Minibinder design against a Flavobacterium DUF4352 protein

The target is a DUF4352 domain-containing protein from Flavobacterium, and the sequence used here may cover just one domain of it. The binding effects, like the structures behind them, come from computation and are not experimental results.

Target sequence: MKTILPYLVLMIVTIGQTDTLTTTRTYSFQNHSQLNTETIDYIQLVFKKGAIIKGKYYGNDDNIHFVADIKLKNTSQKDELSFTLHNYKFCDELSSPFKKIKCSKIENPPFEEAGEPTFSGDIIQDQIKLRRGFYYYQSRFDSMNFTLVKEE

Starting design, an 85-residue minibinder: MRLVFEVPASDISDFFRHQISFYEKLQKALKGKVDVKEIGELFKKLAKEIAEKPGAEEIEVSGDKLSLRIYYKDGKLVLVAEVKD

Predicted complex (target, then binder):
């Protein structure tokens, strides 16, 4: 008698999907350089089995809106985060992970290895505390404290 | 042809906070007039000169068809692009 088998198949399918579960966490940072409350940067990170597998940076400052891919420099260990940005796109409106926005790839971006901002810091519960440095001007950095605004 | 871009700033080294904005504006304005490769290379050279000369009042770099000049005046960082014939 195979009355239990349909039950097991349903449970097996459900269990199998947990190995593909991802959690997406979105963090925000208010840029205050111009007293403009509409200049918010976002970091969106995708976690799988506790590890960051990809991320995006959404930048809004100086009336320029961009999105870029996060390239991790090290596999995170004990909540460390270090990255650079790649594949920049300029966006026609406020860059946000919360709506579809038309963005265009930047041709030959000069901020690759030599001028590219670098980020290092820590993920601490619902915050990401980062220092943003600039390759050519290593004695200056920005302190940026991103706060979790959405988890899905 | 001569293009002028400016942003609020405190000194010339604020260039590094605005370099994405300057590059986007420059690339768009010079599309079809200057090879994007030259635009990128001059921008890198400008960035390097600013880093090496933090007390400079004005810095200029030149290439084949394009020259870039940057200076700080009256609370503004000003980038001037000049296209050679």
């Amino acid at each position: 008698m195979k009355t239990i088998l349909p039950y097991l198949v349903l449970m097996i399918v459900t269990i199998g999907q947990t190995d593909t579960l991802t959690t997406t966490r979105t963090y925000s940072f208010q840029n205050h350089s111009q007293l403009n409350t509409e200049t918010i940067d976002y970091i969106q990170l995708v976690f799988k089995k506790g590890a960051i597998i990809k991320g995006k940076y959404y930048g809004n400052d100086d009336n320029i809106h961009f999105v870029a891919d996060i390239k991790l420099k090290n596999t995170s260990q004990k909540d460390e985060l270090s990255f650079t940005l790649h594949n920049y796109k300029f966006c026609d409106e406020l860059s946000s992970p919360f709506k579809k926005i038309k963005c265009s790839k930047i041709e030959n971006p000069p901020f690759e290895e030599a001028g590219e901002p670098t980020f290092s810091g820590d993920i601490i519960q619902d915050q990401i505390k980062l220092r943003r440095g600039f390759y050519y001007y290593q004695s200056r950095f920005d302190s940026m404290n991103f706060t979790l605004v959405k988890e899905e | 042809m001569r293009l002028v871009f400016e942003v609020p700033a405190s000194d010339i080294s604020d260039f590094f906070r605005h370099q994405i904005s300057f590059y986007e504006k420059l690339q768009k304005a010079l599309k079809g007039k200057v090879d994007v490769k030259e635009i990128g290379e001059l921008f890198k050279k400008l960035a390097k000169e600013i880093a090496e000369k933090p007390g400079a009042e004005e810095i200029e770099v030149s290439g084949d068809k394009l020259s870039l000049r940057i200076y700080y005046k009256d609370g503004k960082l000003v980038l001037v692009a000049e296209v050679k014939d």

The site spans several strands and their neighbouring loops. Target residues I64, F66, F90 and F111 form a hydrophobic patch, bordered by the loop from I106 to G115. Further along lie the aromatic F134, Y136 and Y137, while D61, D62, E113, R132, R140 and D142 supply charge. The starting binder lays helix 1 across this surface, with helix 2 alongside it near the target's P110 and Y136.

1. Once G40N is introduced, the predicted interaction with the target strengthens. The glycine in binder helix 2 only grazes target N108 and P110, whereas asparagine hydrogen-bonds to the N108 backbone and packs against P110. A short amide suits a loop with exposed backbone groups, which probably explains the gain. Binder P8 also picks up target Q34 and L35, although binder S13 and Y23 each give up a hydrogen bond. G40N is carried forward.

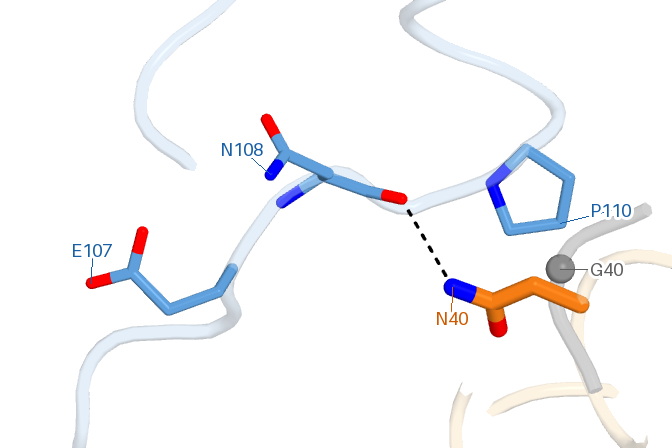
G40N beside target E107, N108 and P110, with the old side chain gray, the new one orange and target residues blue, as in all the close-ups. Here and below, any dashes link polar atoms that lie close in one sampled model; the discussion ignores those that don't recur across predictions.

2. When A9Q is introduced, the modelled complex is weaker. The alanine, in a binder loop, lightly touches target Q34, but glutamine finds no lasting partner. Binder P8 also slips off Q34, and binder H18 stops packing against target D62. The longer side chain may unsettle the loop while offering nothing in return, and alanine stays.

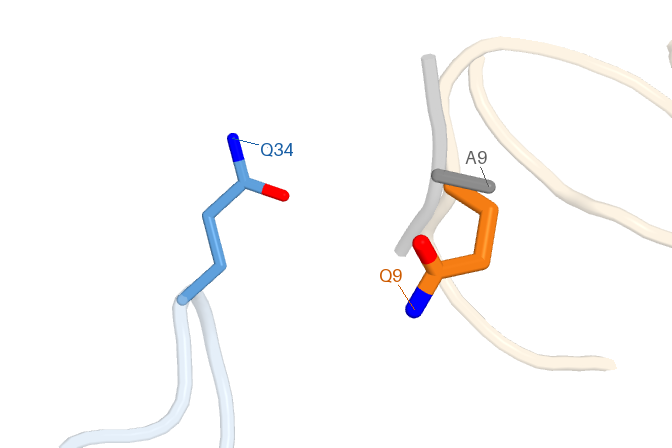
A9Q shown with target Q34.

3. In the A9V variant, the predicted bond with the target is weaker than in the running best. Valine likewise makes no stable contact, and binder P8 again leaves target Q34. Since a polar and a branched nonpolar replacement both cost something, this loop position seems to prefer a small residue.

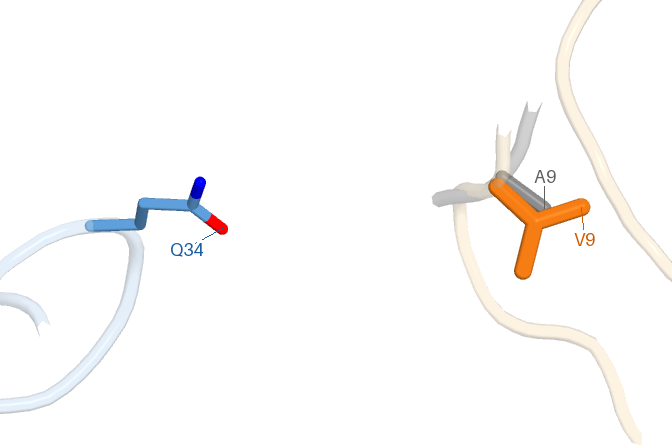
A9V shown with target Q34.

4. Once D11E is introduced, the computed interaction weakens sharply. The aspartate, in the binder loop before helix 1, forms a salt bridge with target R140. With glutamate, the binder cannot be placed reliably, so its contacts are unknown. The charge is unchanged, which suggests that the shorter reach of aspartate matters, either for the salt bridge or for the shape of the loop.

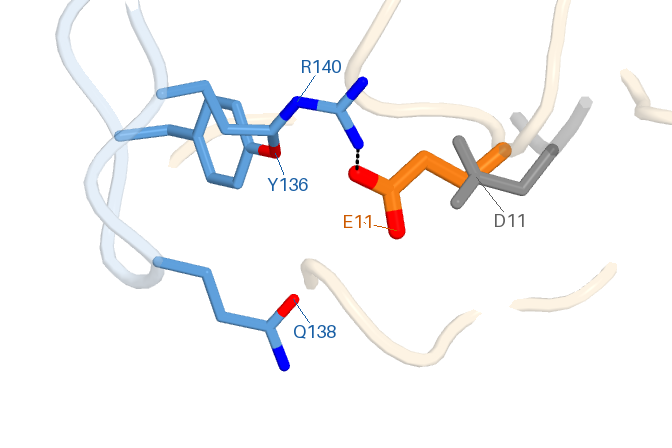
D11E near target Y136, Q138 and R140.

5. When R17N is introduced, the complex is predicted to be much weaker. This helix 1 arginine packs against target F134 and forms a salt bridge with target D142, despite lying near the positive R140. The asparagine variant yields no trustworthy binding arrangement. A short, neutral side chain presumably replaces neither the charge pairing nor the long stem against the ring.

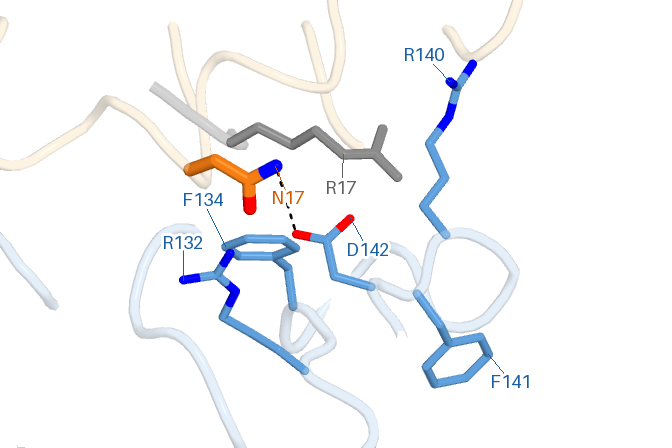
R17N among target R132, F134, R140, F141 and D142.

6. In the K44Y variant, modelled binding is far weaker than in the running best. The lysine in helix 2 forms a salt bridge with target E113, and with tyrosine the binder's placement becomes too uncertain to interpret. Losing the positive charge is a likely cause, though a rigid ring may also fit poorly against this loop.

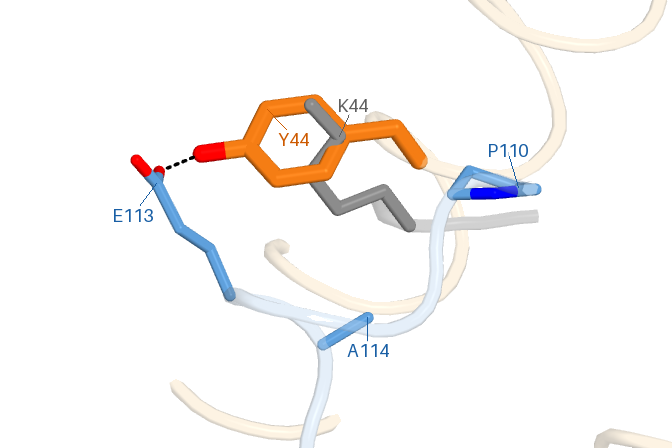
K44Y beside target P110, E113 and A114.

7. Once V7R is introduced, the predicted interaction strengthens. Valine in binder strand 1 has no lasting contact with the target, but arginine reaches target D62 and forms a salt bridge. Binder H18 moves its hydrogen bond from D62 to the adjacent D61, and binder Q19 gains one to the target's G115 backbone. The benefit plausibly comes from having a partner for both aspartates. V7R joins G40N in the running best.

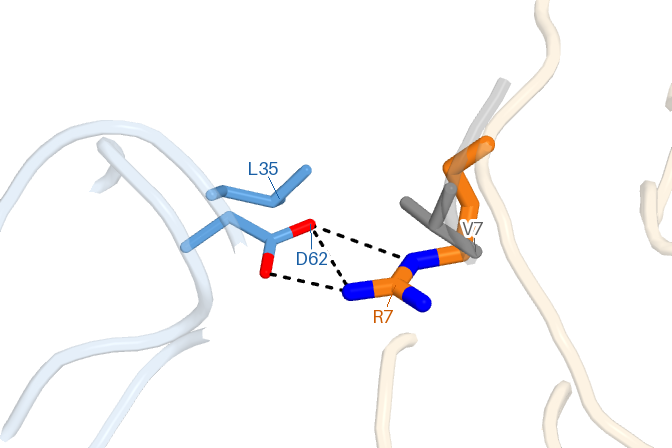
V7R with target L35 and D62.

8. When A47Y is introduced, the computed complex is tighter. Alanine in helix 2 only brushes target A114 and Y136, while tyrosine packs against both and also against P110 and G115. The ring appears to fill a gap between that loop and Y136, outweighing the contact that binder F16 loses with G115. The running best now carries G40N, V7R and A47Y.

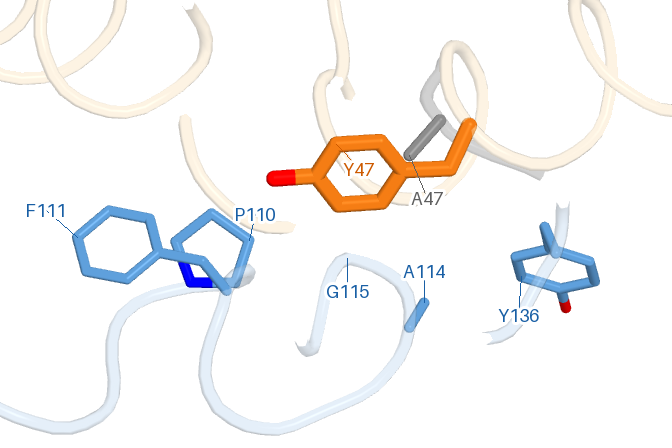
A47Y among target P110, F111, A114, G115 and Y136.

9. In the F16H variant, binding is predicted to be weaker than in the running best. This helix 1 phenylalanine sits against target F134, Y136 and Y137, and histidine keeps F134 and Y137 only. New salt bridges elsewhere, from binder D14 to target R140 and binder K25 to target D62, do not compensate. The likely difficulty is placing a polar ring in a largely hydrophobic cluster. Phenylalanine stays.

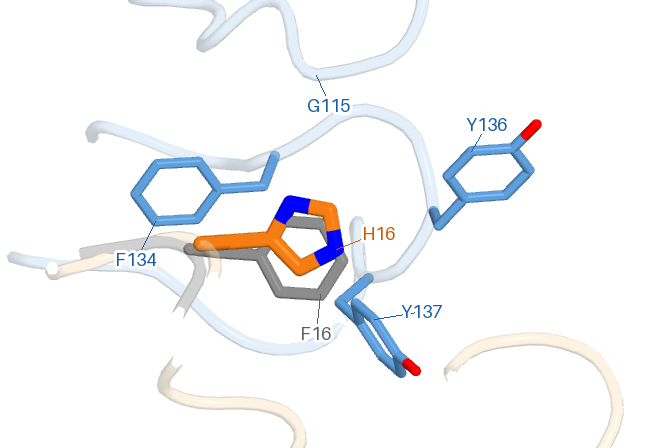
F16H with target G115, F134, Y136 and Y137.

10. Once Q27Y is introduced, the modelled interaction weakens. The glutamine in helix 1 just reaches target F90, and tyrosine makes no stable contact at all, although binder Y23 gains packing against target P109. The contacts do not clearly explain the loss, but a nearby aromatic on the target evidently does not guarantee ring packing.

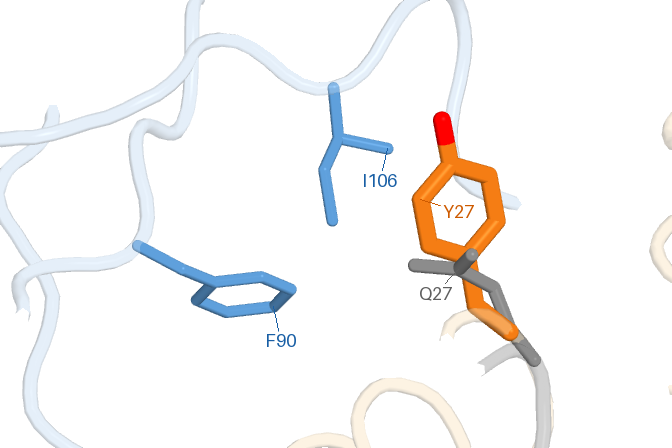
Q27Y near target F90 and I106.

11. When K25R is introduced, the predicted complex is essentially no different. The lysine in helix 1 skims target N63 and I64, and arginine has no consistent partner. This looks like a peripheral position where either positive residue serves, and the lysine is retained.

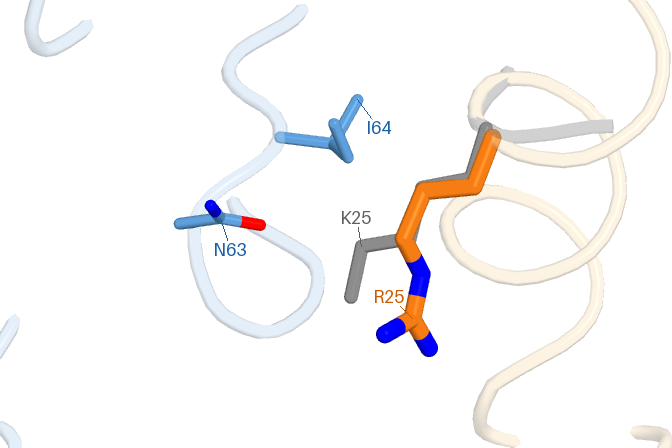
K25R near target N63 and I64.

12. In the Q27R variant, computed binding is about as strong as in the running best. Arginine packs against target I106 in place of glutamine's faint contact with F90. Binder D14 gains a salt bridge to target R140, while binder P8 loses target L35. A flexible polar side chain seems better tolerated here than tyrosine, but it brings no clear gain and is not kept.

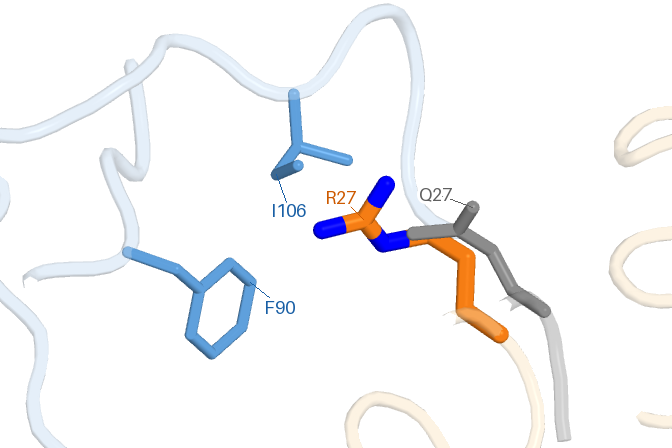
Q27R near target F90 and I106.

13. Once I20L is introduced, the predicted interaction weakens. Isoleucine, in the middle of helix 1, packs against target D61, F66, F90 and F111, and its backbone hydrogen-bonds to D61. Leucine keeps the phenylalanines and adds target Y88 but loses D61, against which binder S21 also stops packing. The two isomers differ in branching, so the shape of isoleucine probably helps seat the helix close to D61.

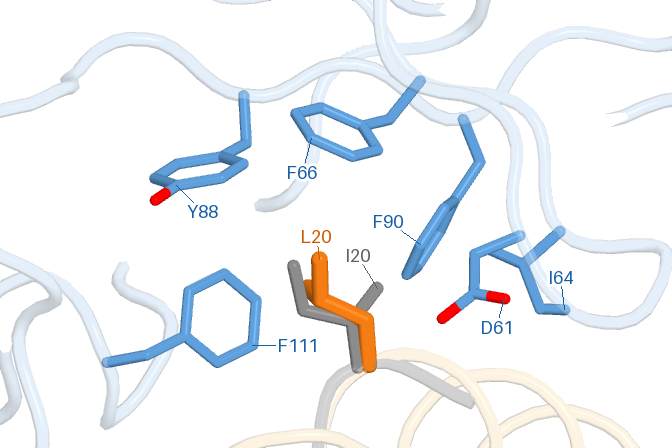
I20L among target D61, I64, F66, Y88, F90 and F111.

14. When Y23H is introduced, the modelled complex is weaker. This helix 1 tyrosine lies against target P110 and F111, whereas histidine touches only P110. Binder Y47 also loses target Y136. The smaller, more polar ring probably covers this nonpolar stretch of loop less well.

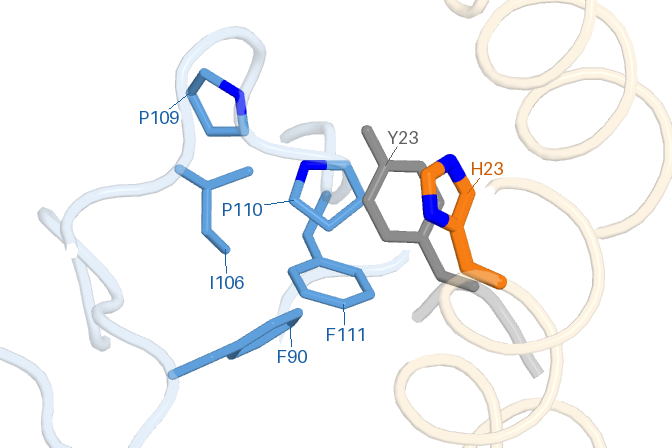
Y23H with target F90, I106, P109, P110 and F111.

15. In the Y23V variant, predicted binding is far weaker than in the running best. Valine still touches both target P110 and F111, so the contacts alone do not account for the drop. Together with the histidine result, it suggests that the position needs a broad aromatic face. Valine's poor helix propensity may add to the cost, and tyrosine stays.

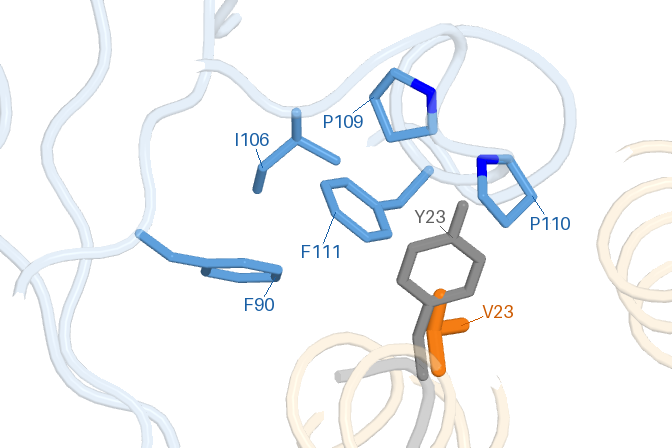
Y23V with target F90, I106, P109, P110 and F111.

16. Once S21K is introduced, the computed interaction weakens greatly. The serine in helix 1 nestles against target D61 and hydrogen-bonds to it through its backbone. Lysine instead bonds to the target's D62 backbone and packs against I64, and binder H18 also loses its hydrogen bond to D61. A positive charge might seem suited to this acidic spot, but the long side chain apparently disrupts the close fit around D61.

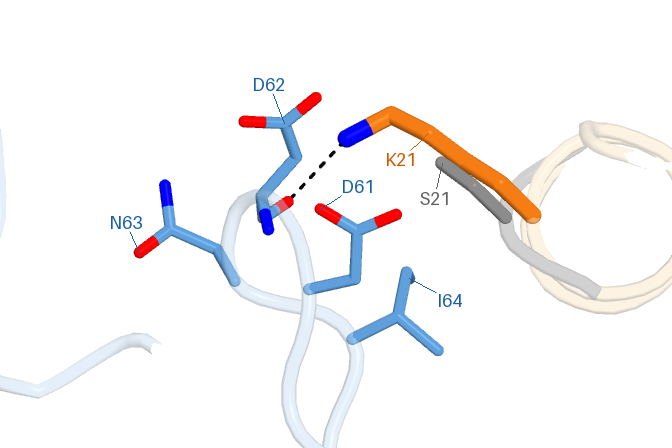
S21K beside target D61, D62, N63 and I64.

17. When K44R is introduced, the complex is predicted to be little changed. Arginine preserves the lysine's salt bridge with target E113 and its packing against A114, giving up only P110. Set beside K44Y, this suggests that a long, positive side chain is what counts. With no advantage to the swap, lysine remains.

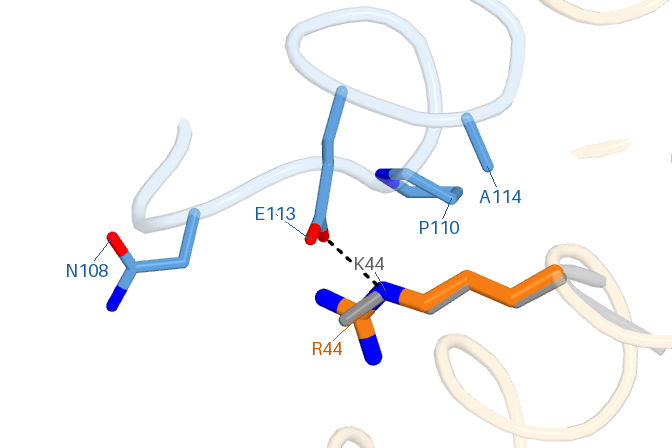
K44R beside target N108, P110, E113 and A114.

18. In the F16L variant, modelled binding is roughly as strong as in the running best. Leucine packs against target F134 and Y137 and loses Y136, just as histidine does. Their different outcomes imply that hydrophobic character matters more here than aromaticity or the Y136 contact. The mutation is not carried forward.

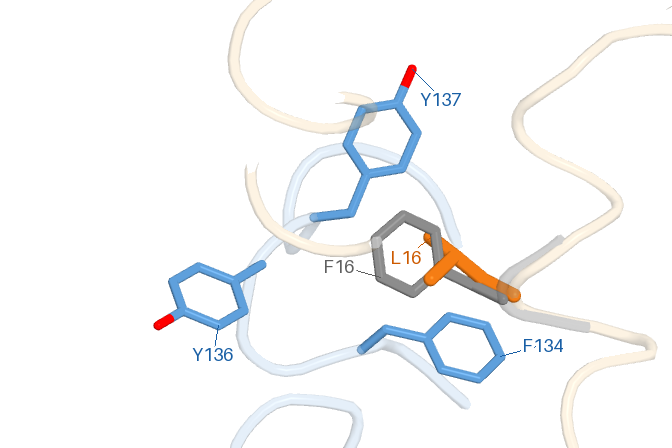
F16L with target F134, Y136 and Y137.

19. Once A51F is introduced, the predicted interaction weakens. Alanine in helix 2 already packs against target Y136, and phenylalanine finds no additional partner. Some contacts appear elsewhere, but binder H18 loses its hydrogen bond to target D61, and binder R17 and K44 lose packing against target D142 and A114 respectively. The extra bulk may shift the binder on the site, and alanine stays.

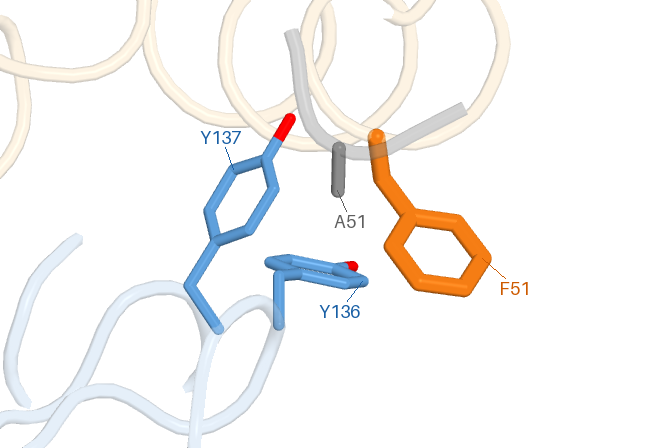
A51F near target Y136 and Y137.

The best design overall is the one from variant 8, combining V7R, G40N and A47Y. It is predicted to bind far better than the starting design, and its interface is modelled with confidence.

Final design: MRLVFERPASDISDFFRHQISFYEKLQKALKGKVDVKEINELFKKLYKEIAEKPGAEEIEVSGDKLSLRIYYKDGKLVLVAEVKD

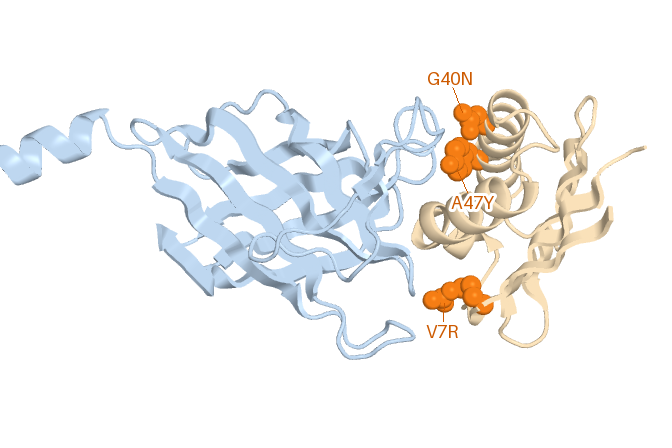
The whole final complex, with the target pale blue, the binder pale orange and the side chains that differ from the start as orange spheres.

The predictions favor a binder whose helix 1 supplies a closely fitted hydrophobic core. That means isoleucine at 20 on the target's F66, F90 and F111, tyrosine at 23 on P110 and F111, and phenylalanine or leucine at 16 on F134 and Y137. Along the target's N108 to G115 loop, they favor asparagine at binder position 40 to bond with the backbone, and tyrosine at 47 to span the gap to Y136.

Around that core, the favored charges complement the target's: binder R7 for D62, D11 for R140, R17 for D142, and lysine or arginine at 44 for E113. Binder positions 9, 21 and 51 are best left small, with S21 close against target D61, while positions 25 and 27 accept arginine without a predicted gain. The changes to avoid are added bulk at those small positions, histidine in the hydrophobic core, valine at 23, tyrosine at 27 and removal of the positive charge at 17 or 44. Even the conservative-looking D11E and I20L are disfavored, so at those positions the length and branching of the side chain need to be preserved along with its chemistry.